# A minibinder against aspartate 1-decarboxylase

A glutamate, set just after a proline on a helix of aspartate 1-decarboxylase, marked an acidic corner of the target site. Elsewhere the site took in hydrophobic strand residues and a long loop.

Target sequence: MIRIVRAELHGITVTGADLDYHGSITLDPEHCDLAGIRPLEFVDIWNKQSGARISTYVIFGEAGSKCCILNGAAARTCQRGDQVIICSSSYVEETALYDTAPMVLTFTPKNDVKDVLRYRVKETARRPFDFFIETLPRAENSDVDDGSAADRAIA

Starting binder, 64 residues: ESFDARVARLYMYKTPERKKVFLKVYKDVKKNKGKYKKKYKGLDDDVLFLIFMQRYQEELKKAQ

Backbone model:
């Protein structure tokens, strides 16, 4: 079995640190729902400012708040305004890579979702495990869509 | 995970008020699936779920 990325929140901004709570990371459940991250799931967290790497479990904050709060000992590794990379992982057999489609979200400085990316592994003539990134369409265009958004997103 | 299975799983965690909006948007997205397939070439369950989540968030703003 190999350890692989399952879901990622890339460049989300820390909105708080709470030293008086149990060690965890509090995330917006709407971000988690979109990425496929579940409550109590362990994640790795890289702080882009400090270079620190920690692992802790996810709890939910207020839906729609866009929160990213490090709690307990994890709060000592960050400060409000730091950008972090949050990565969920799983263990799979190598052949399961063809069925894996990790969701990666990127963020604006205000923690609005910017891009929704989907990673893919496919067998090609060059490689048994070749790597591809798909940018999924932003559905705000679907209410007034001219019909072109999905064409741009699908490679 | 299929679009229907993913929505069903997430539905269970919503408050009663959010469940009503979730279900309303889900039914509408299912009803309009054919329109989305025409708009989004190569539409799959992940794209459909993204559309659903964005419409759900918009509908929540309207309901306040």
């Amino acid at each position: 079995m190999i350890r692989i990325v399952r879901a990622e929140l890339h460049g989300i901004t820390v909105t708080g640190a709470d030293l008086d709570y149990h060690g965890s990371i509090t995330l917006d459940p709407e971000h988690c729902d979109l990425a496929g991250i579940r409550p109590l799931e362990f994640v790795d967290i890289w702080n882009k400012q400090s270079g620190a790497r920690i692992s802790t479990y996810v709890i939910f904050g207020e839906a729609g708040s866009k929160c990213c709060i490090l709690n307990g000992a994890a709060a000592r590794t960050c400060q409000r305004g730091d950008q972090v990379i949050i990565c969920s992982s799983s263990y799979v057999e190598e052949t399961a890579l063809y069925d894996t489609a990790p969701m990666v979200l990127t963020f604006t400085p205000k923690n609005d979702v910017k891009d929704v990316l989907r990673y893919r592994v496919k067998e090609t003539a060059r490689r048994p495990f070749d790597f591809f990134i798909e940018t999924l369409p932003r559905a705000e265009n679907s209410d007034v869509d001219d019909g072109s958004a999905a064409d741009r997103a699908i490679a | 995970e299929s679009f229907d299975a993913r929505v069903a799983r997430l539905y269970m965690y919503k408050t009663p008020e959010r469940k009503k909006v979730f279900l309303k948007v889900y039914k509408d997205v299912k009803k309009n699936k054919g329109k989305y397939k025409k708009k989004y070439k190569g539409l799959d369950d992940d794209v459909l779920f993204l559309i659903f989540m964005q419409r759900y968030q918009e509908e929540l703003k309207k309901a306040q």

All structures and changes in binding described here came from computation, not measurement. A script chose the swaps and applied them to the incumbent, the best design so far.

## The third helix and its neighbours

Step 1 put valine in place of Leu50 and phenylalanine in place of Gln57, both on the binder's third helix, and predicted affinity rose sharply. The starting design had no reliable placement on the target. Now Val50 nestled against target Met103, Val116 and Leu136, and Phe57 against target Glu30 and Val113. Burying nonpolar surface probably helped, though neither swap was tested alone. The variant became the incumbent.

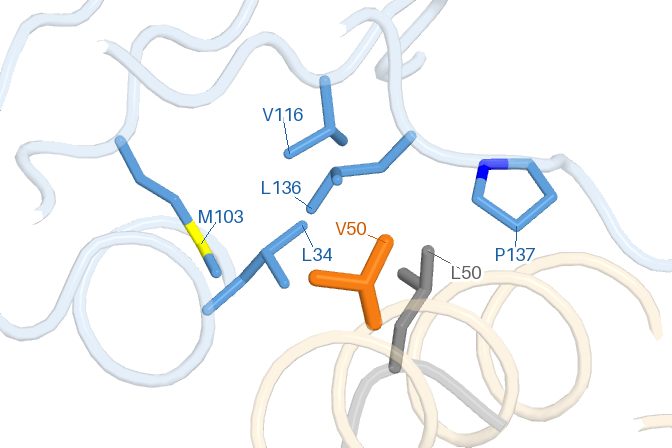
Valine (orange) in place of Leu50 (gray), with target Leu34, Met103, Val116, Leu136 and Pro137 in blue. Throughout, dashed lines are the polar contacts of just the one model drawn; the text follows the consensus of the predictions, so the two can differ.

Step 2, with leucine in place of Lys14 and lysine in place of Arg55, ranked far worse. From a binder loop, Lys14 had formed salt bridges with target Glu30 and Asp33, while Arg55 had touched target Ala139 and hydrogen-bonded to Asn141. The variant could not be placed with confidence, leaving the cause unclear.

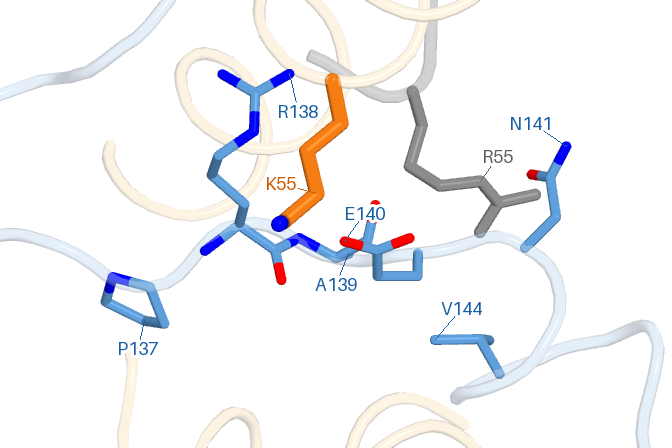
Lysine in place of Arg55, near target Ala139, Glu140 and Asn141.

Step 3 brought valine in place of Asp28, serine in place of Asp46 and methionine in place of Phe57, and the modelled interaction got weaker. Removing Asp28 ended a like-charge approach to target Asp145, but Ser46 gave up a salt bridge to target Arg118. Met57 lay against target Glu30, His31 and Leu34, no longer reaching Val113. These losses may have outweighed the relief of repulsion.

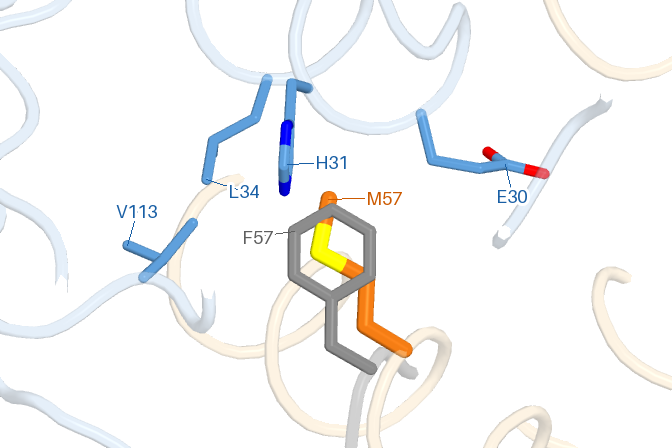
Methionine in place of Phe57, with target Glu30, His31, Leu34 and Val113.

With leucine in place of Lys35 and tyrosine in place of Phe57, step 4 was predicted to bind far worse. Lys35, on the second helix, had only grazed target Val144, whereas Phe57 had rested on target Glu30 and Val113. No dependable complex emerged. A hydroxyl may have been hard to accommodate beside the valine, but the swaps were not separated.

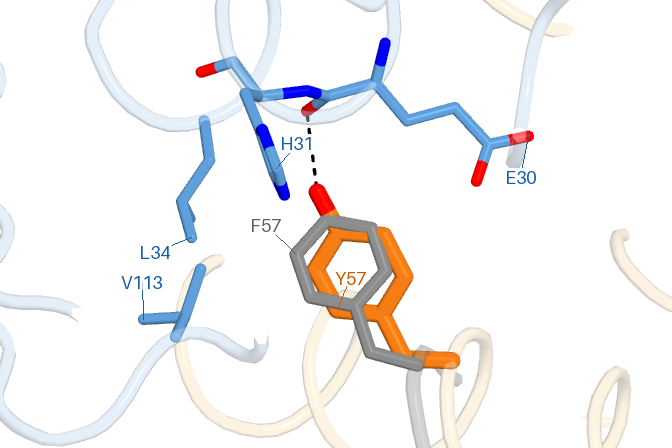
Tyrosine in place of Phe57, beside target Glu30 and Val113.

Step 5 tried glutamate in place of Tyr40 and valine in place of Gln54, and predicted affinity fell. The loop tyrosine had leaned on target Pro137, a common pairing of rings, while Glu40 found no lasting partner. Val54 touched target Arg138 but could not make glutamine's hydrogen bond to the target backbone at Lys114. Either loss could have mattered.

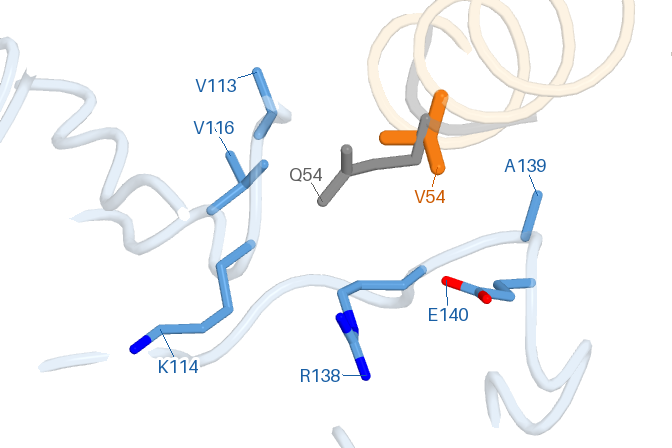
Valine in place of Gln54, near target Lys114, Arg138 and Ala139.

## Between the target's acidic helix and its strands

In step 6, asparagine in place of Leu10 and lysine in place of Asn32 made the modelled interaction much weaker. Leu10, on the first helix, had sat against target Asp33, and Asn32 against target Val144. The new binding mode was uncertain, so lost packing was only a possible explanation.

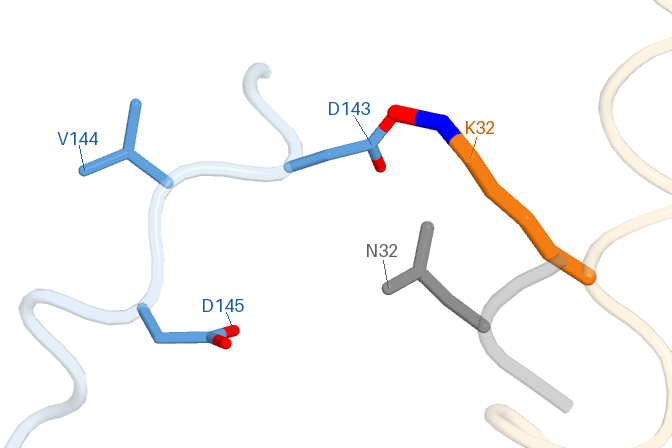
Lysine in place of Asn32, with target Asp143, Val144 and Asp145.

Step 7 set tyrosine in place of Val50 and arginine in place of Phe57, and predicted affinity decreased steeply. The old residues had covered target Met103, Val116, Leu136 and Val113, and their replacements gave no trustworthy pose. Extra bulk and a charge plausibly suited those nonpolar surfaces poorly.

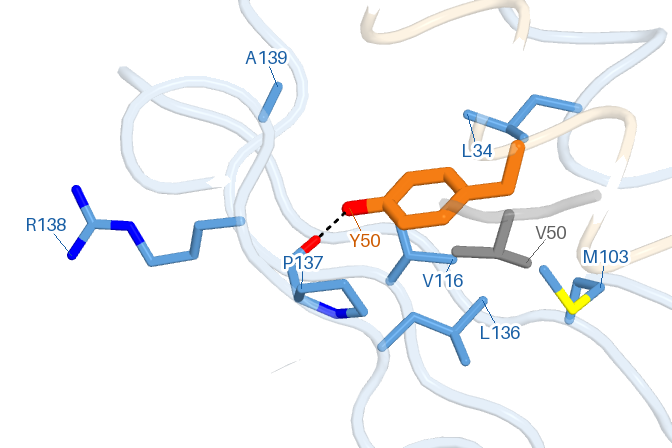
Tyrosine in place of Val50, among target Met103, Val116 and Leu136.

Step 8 repeated tyrosine in place of Val50, now with threonine in place of Arg18, and ranked worse. Tyr50 kept target Val116 and Leu136 but lost Met103. The short Thr18 only brushed target Glu30, where arginine had made a salt bridge and also hydrogen-bonded to the target backbone at Ala63. Since tyrosine could be housed here, Arg57 probably contributed to the larger drop in step 7.

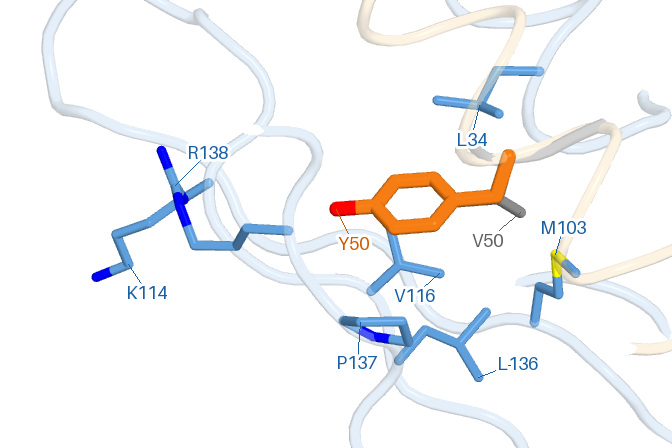
Tyrosine in place of Val50, with target Met103, Lys114, Val116 and Leu136.

Isoleucine in place of both Asp44 and Tyr56, in step 9, lowered predicted affinity greatly. Asp44 had paired with target Arg118 from a binder loop, and Tyr56 had lain against target Glu30 and hydrogen-bonded to it. An isoleucine side chain could supply neither polar bond, perhaps explaining why the variant had no well-defined position.

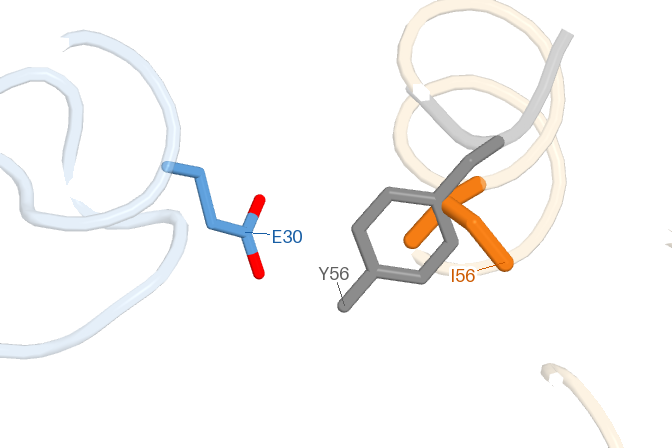
Isoleucine in place of Tyr56, beside target Glu30.

## The binder's first loop and the flanks of its third helix

Step 10 combined glutamine in place of Met12, leucine in place of Lys14 and serine in place of Thr15. It was predicted to bind better and became the incumbent. Binder positions 12 and 15 had no persistent target contact before or after. Leu14 traded lysine's salt bridges for packing against target Glu30.

Elsewhere, binder Arg9 gained a salt bridge to target Asp33, binder Glu1 paired with target Arg38, and binder Leu10 reached target Glu30. Binder Val50 left target Met103, and binder Lys61 lost its bridge to target Asp112. A better-seated first helix may have explained the gain, which could not be assigned to any one swap.

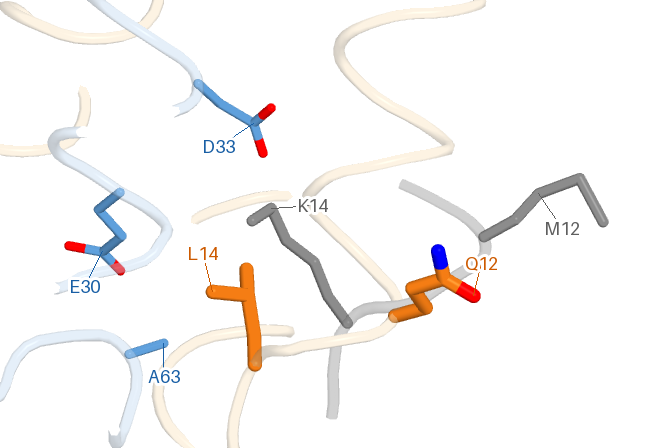
Leucine in place of Lys14 and glutamine in place of Met12, with target Glu30, Asp33 and Ala63.

Step 11 introduced serine in place of Asp46 and aspartate in place of Arg55, and predicted affinity decreased. Binder position 46 now only skimmed target Arg118 with either residue. Asp55 exchanged arginine's contact with target Ala139 for a backbone hydrogen bond to Glu140, but sat near that glutamate's negative charge. Repulsion was a likely cost.

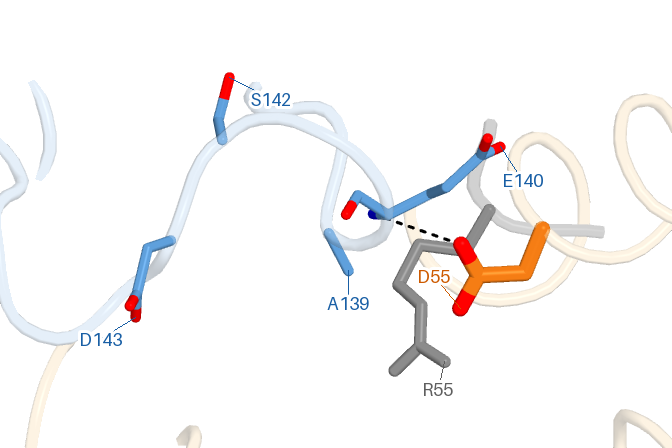
Aspartate in place of Arg55, near target Ala139, Glu140 and Ser142.

With tyrosine in place of Phe49 and lysine in place of Arg55, step 12 strengthened the modelled interaction and took over as incumbent. Phe49 had rested on target Leu34, whereas Tyr49 lay against target Asp33 and hydrogen-bonded to it. Lys55 made only glancing contact with target Ala139 and Ser142, and binder Glu1 lost its salt bridge. The new hydrogen bond was a plausible, unproven source of the gain. Both swaps rejected in step 2 were now in the incumbent, suggesting that their effect depended on the surrounding sequence.

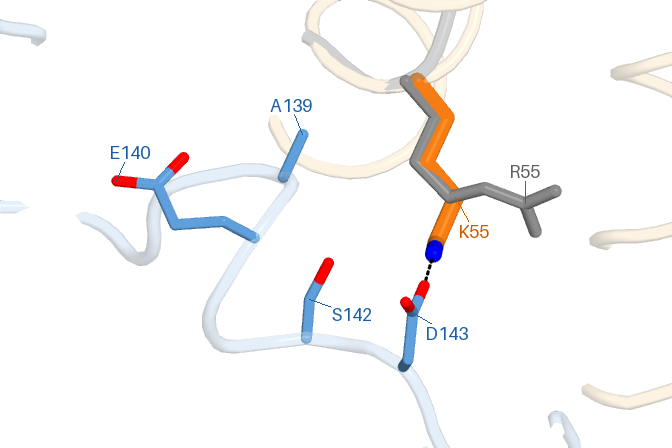
Lysine in place of Arg55, with target Ala139, Glu140, Ser142 and Asp143.

## Along the target's long loop and acidic helix

Step 13, carrying tyrosine in place of Leu10 and leucine in place of Lys39, ranked far worse. Leu10 had fitted against target Glu30 and Asp33. Lys39 had lain along target Val144 and hydrogen-bonded to the backbone of Asn141, which leucine's side chain could not do. That loss, or crowding by the larger ring, may have left the binder without a convincing placement.

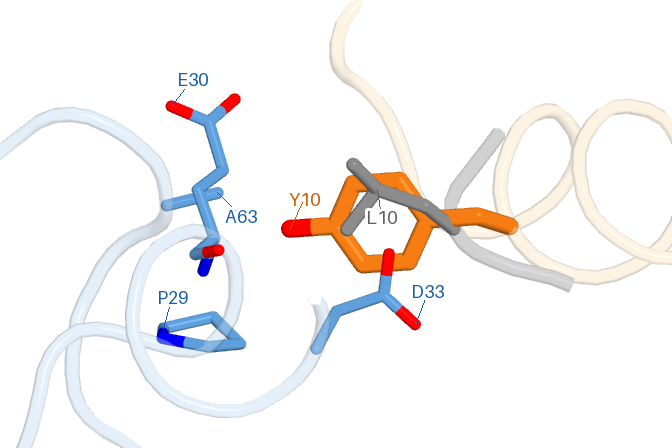
Tyrosine in place of Leu10, near target Pro29, Glu30 and Asp33.

Step 14 put phenylalanine in place of Tyr49, glutamine in place of Val50 and aspartate in place of Lys55, and predicted affinity fell sharply. The swaps removed the hydroxyl that had met target Asp33, made the residue facing target Val116 and Leu136 polar, and returned an acid to the vicinity of target Glu140. Each was a possible penalty, but the complex was too uncertain to tell them apart.

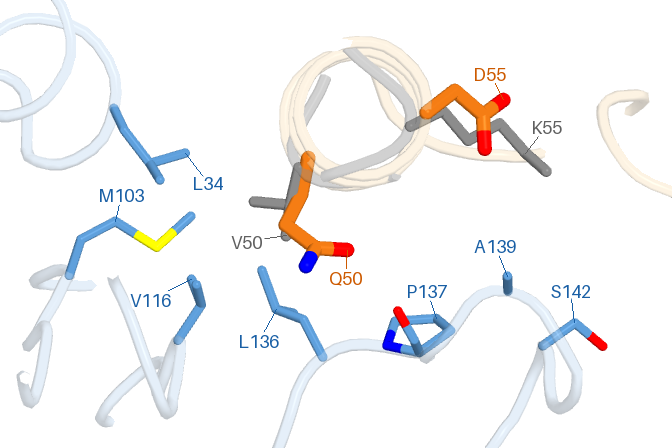
Glutamine in place of Val50 and aspartate in place of Lys55, with target Val116, Leu136, Ala139 and Ser142.

In step 15, lysine in place of Leu14 and tyrosine in place of Asn32 gave a design predicted to bind much worse. Lys14 regained salt bridges to target Glu30 and Asp33, while Tyr32 lost asparagine's faint contact with target Asp145. The binder shifted, and its Arg6, Arg9 and Tyr13 lost their holds on target Leu34, Asp33 and Pro29, respectively. The restored bridges apparently did not make up for disturbing the first helix.

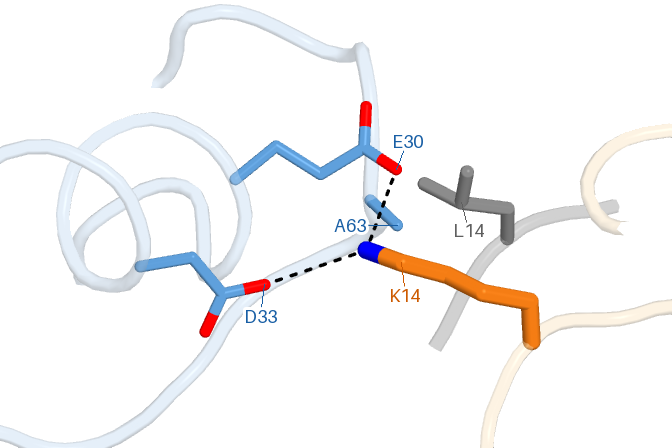
Lysine in place of Leu14, beside target Glu30, Asp33 and Ala63.

Step 16 used glycine in place of both Lys35 and Lys61, and the modelled interaction weakened. Lys35 had rested on target Val144, and Lys61 had grazed target Asp112. Both contacts vanished, as did those of binder Tyr40 and Ile51 with target Pro137 and of binder Gln54 with target Ala139. Glycine's flexibility may also have loosened the helices.

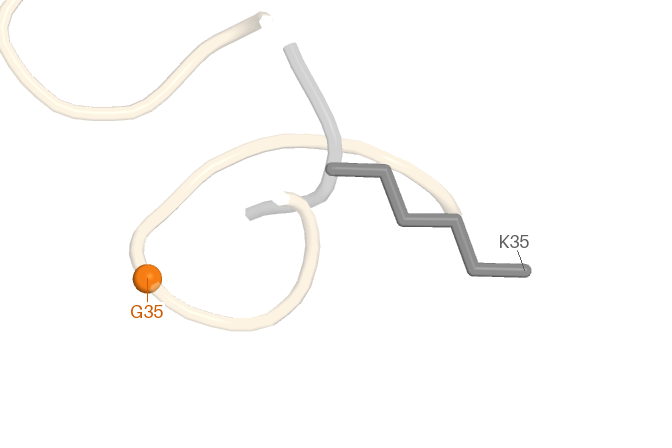
Glycine in place of Lys35, with no target residue near enough to draw.

Methionine in place of Arg6 and valine in place of Leu14 made step 17 rank far worse. Arg6 had hydrogen-bonded to the target backbone at Asp33 and Leu34, while Met6 scarcely reached Asp33. The shorter Val14 only brushed target Glu30 and Ala63, and binder Arg18 lost its salt bridge to that glutamate. Both hydrogen bonding and side-chain reach may have mattered.

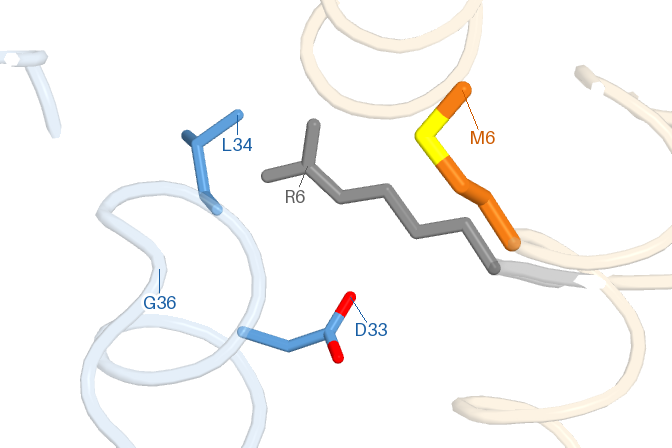
Methionine in place of Arg6, with target Asp33, Leu34 and Gly36.

## The whole interface

The design from step 12 was the best overall and ranked far better than the start. It carried Gln12, Leu14, Ser15, Tyr49, Val50, Lys55 and Phe57.

Final binder: ESFDARVARLYQYLSPERKKVFLKVYKDVKKNKGKYKKKYKGLDDDVLYVIFMQKYFEELKKAQ

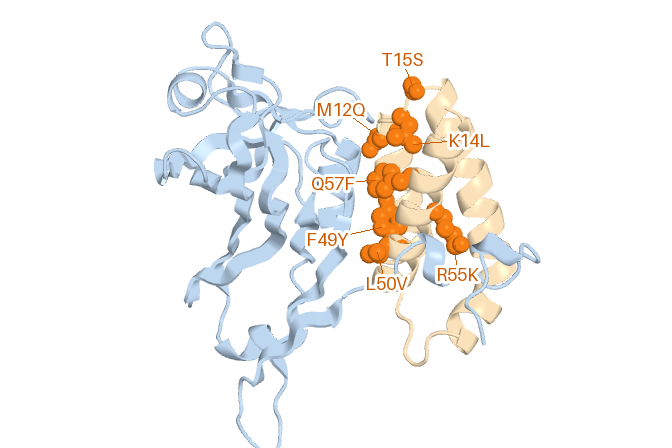
The final complex, with the target pale blue, the binder pale orange and side chains that differ from the start as orange spheres.

Although swaps always came in groups, the predictions favored a recognizable pattern. On the third helix, they preferred a compact hydrophobic residue at binder position 50, facing target Val116 and Leu136, and phenylalanine at 57, against target Glu30 and Val113. Around target Glu30 and Asp33, they favored hydrogen-bond donors and positive charges from binder Arg6, Arg9, Arg18, Tyr49 and Tyr56, with leucines at 10 and 14 for packing. Binder Tyr40, Lys35, Lys39 and Gln54 held the target loop from Pro137 to Val144, and binder Asp44 paired with target Arg118.

The predictions disfavored designs with a bulky or polar residue at binder position 50, a hydroxyl or charge at 57, an acid at 55, or glycines in the helices. They also went against gaining salt bridges at the expense of the first helix's contacts.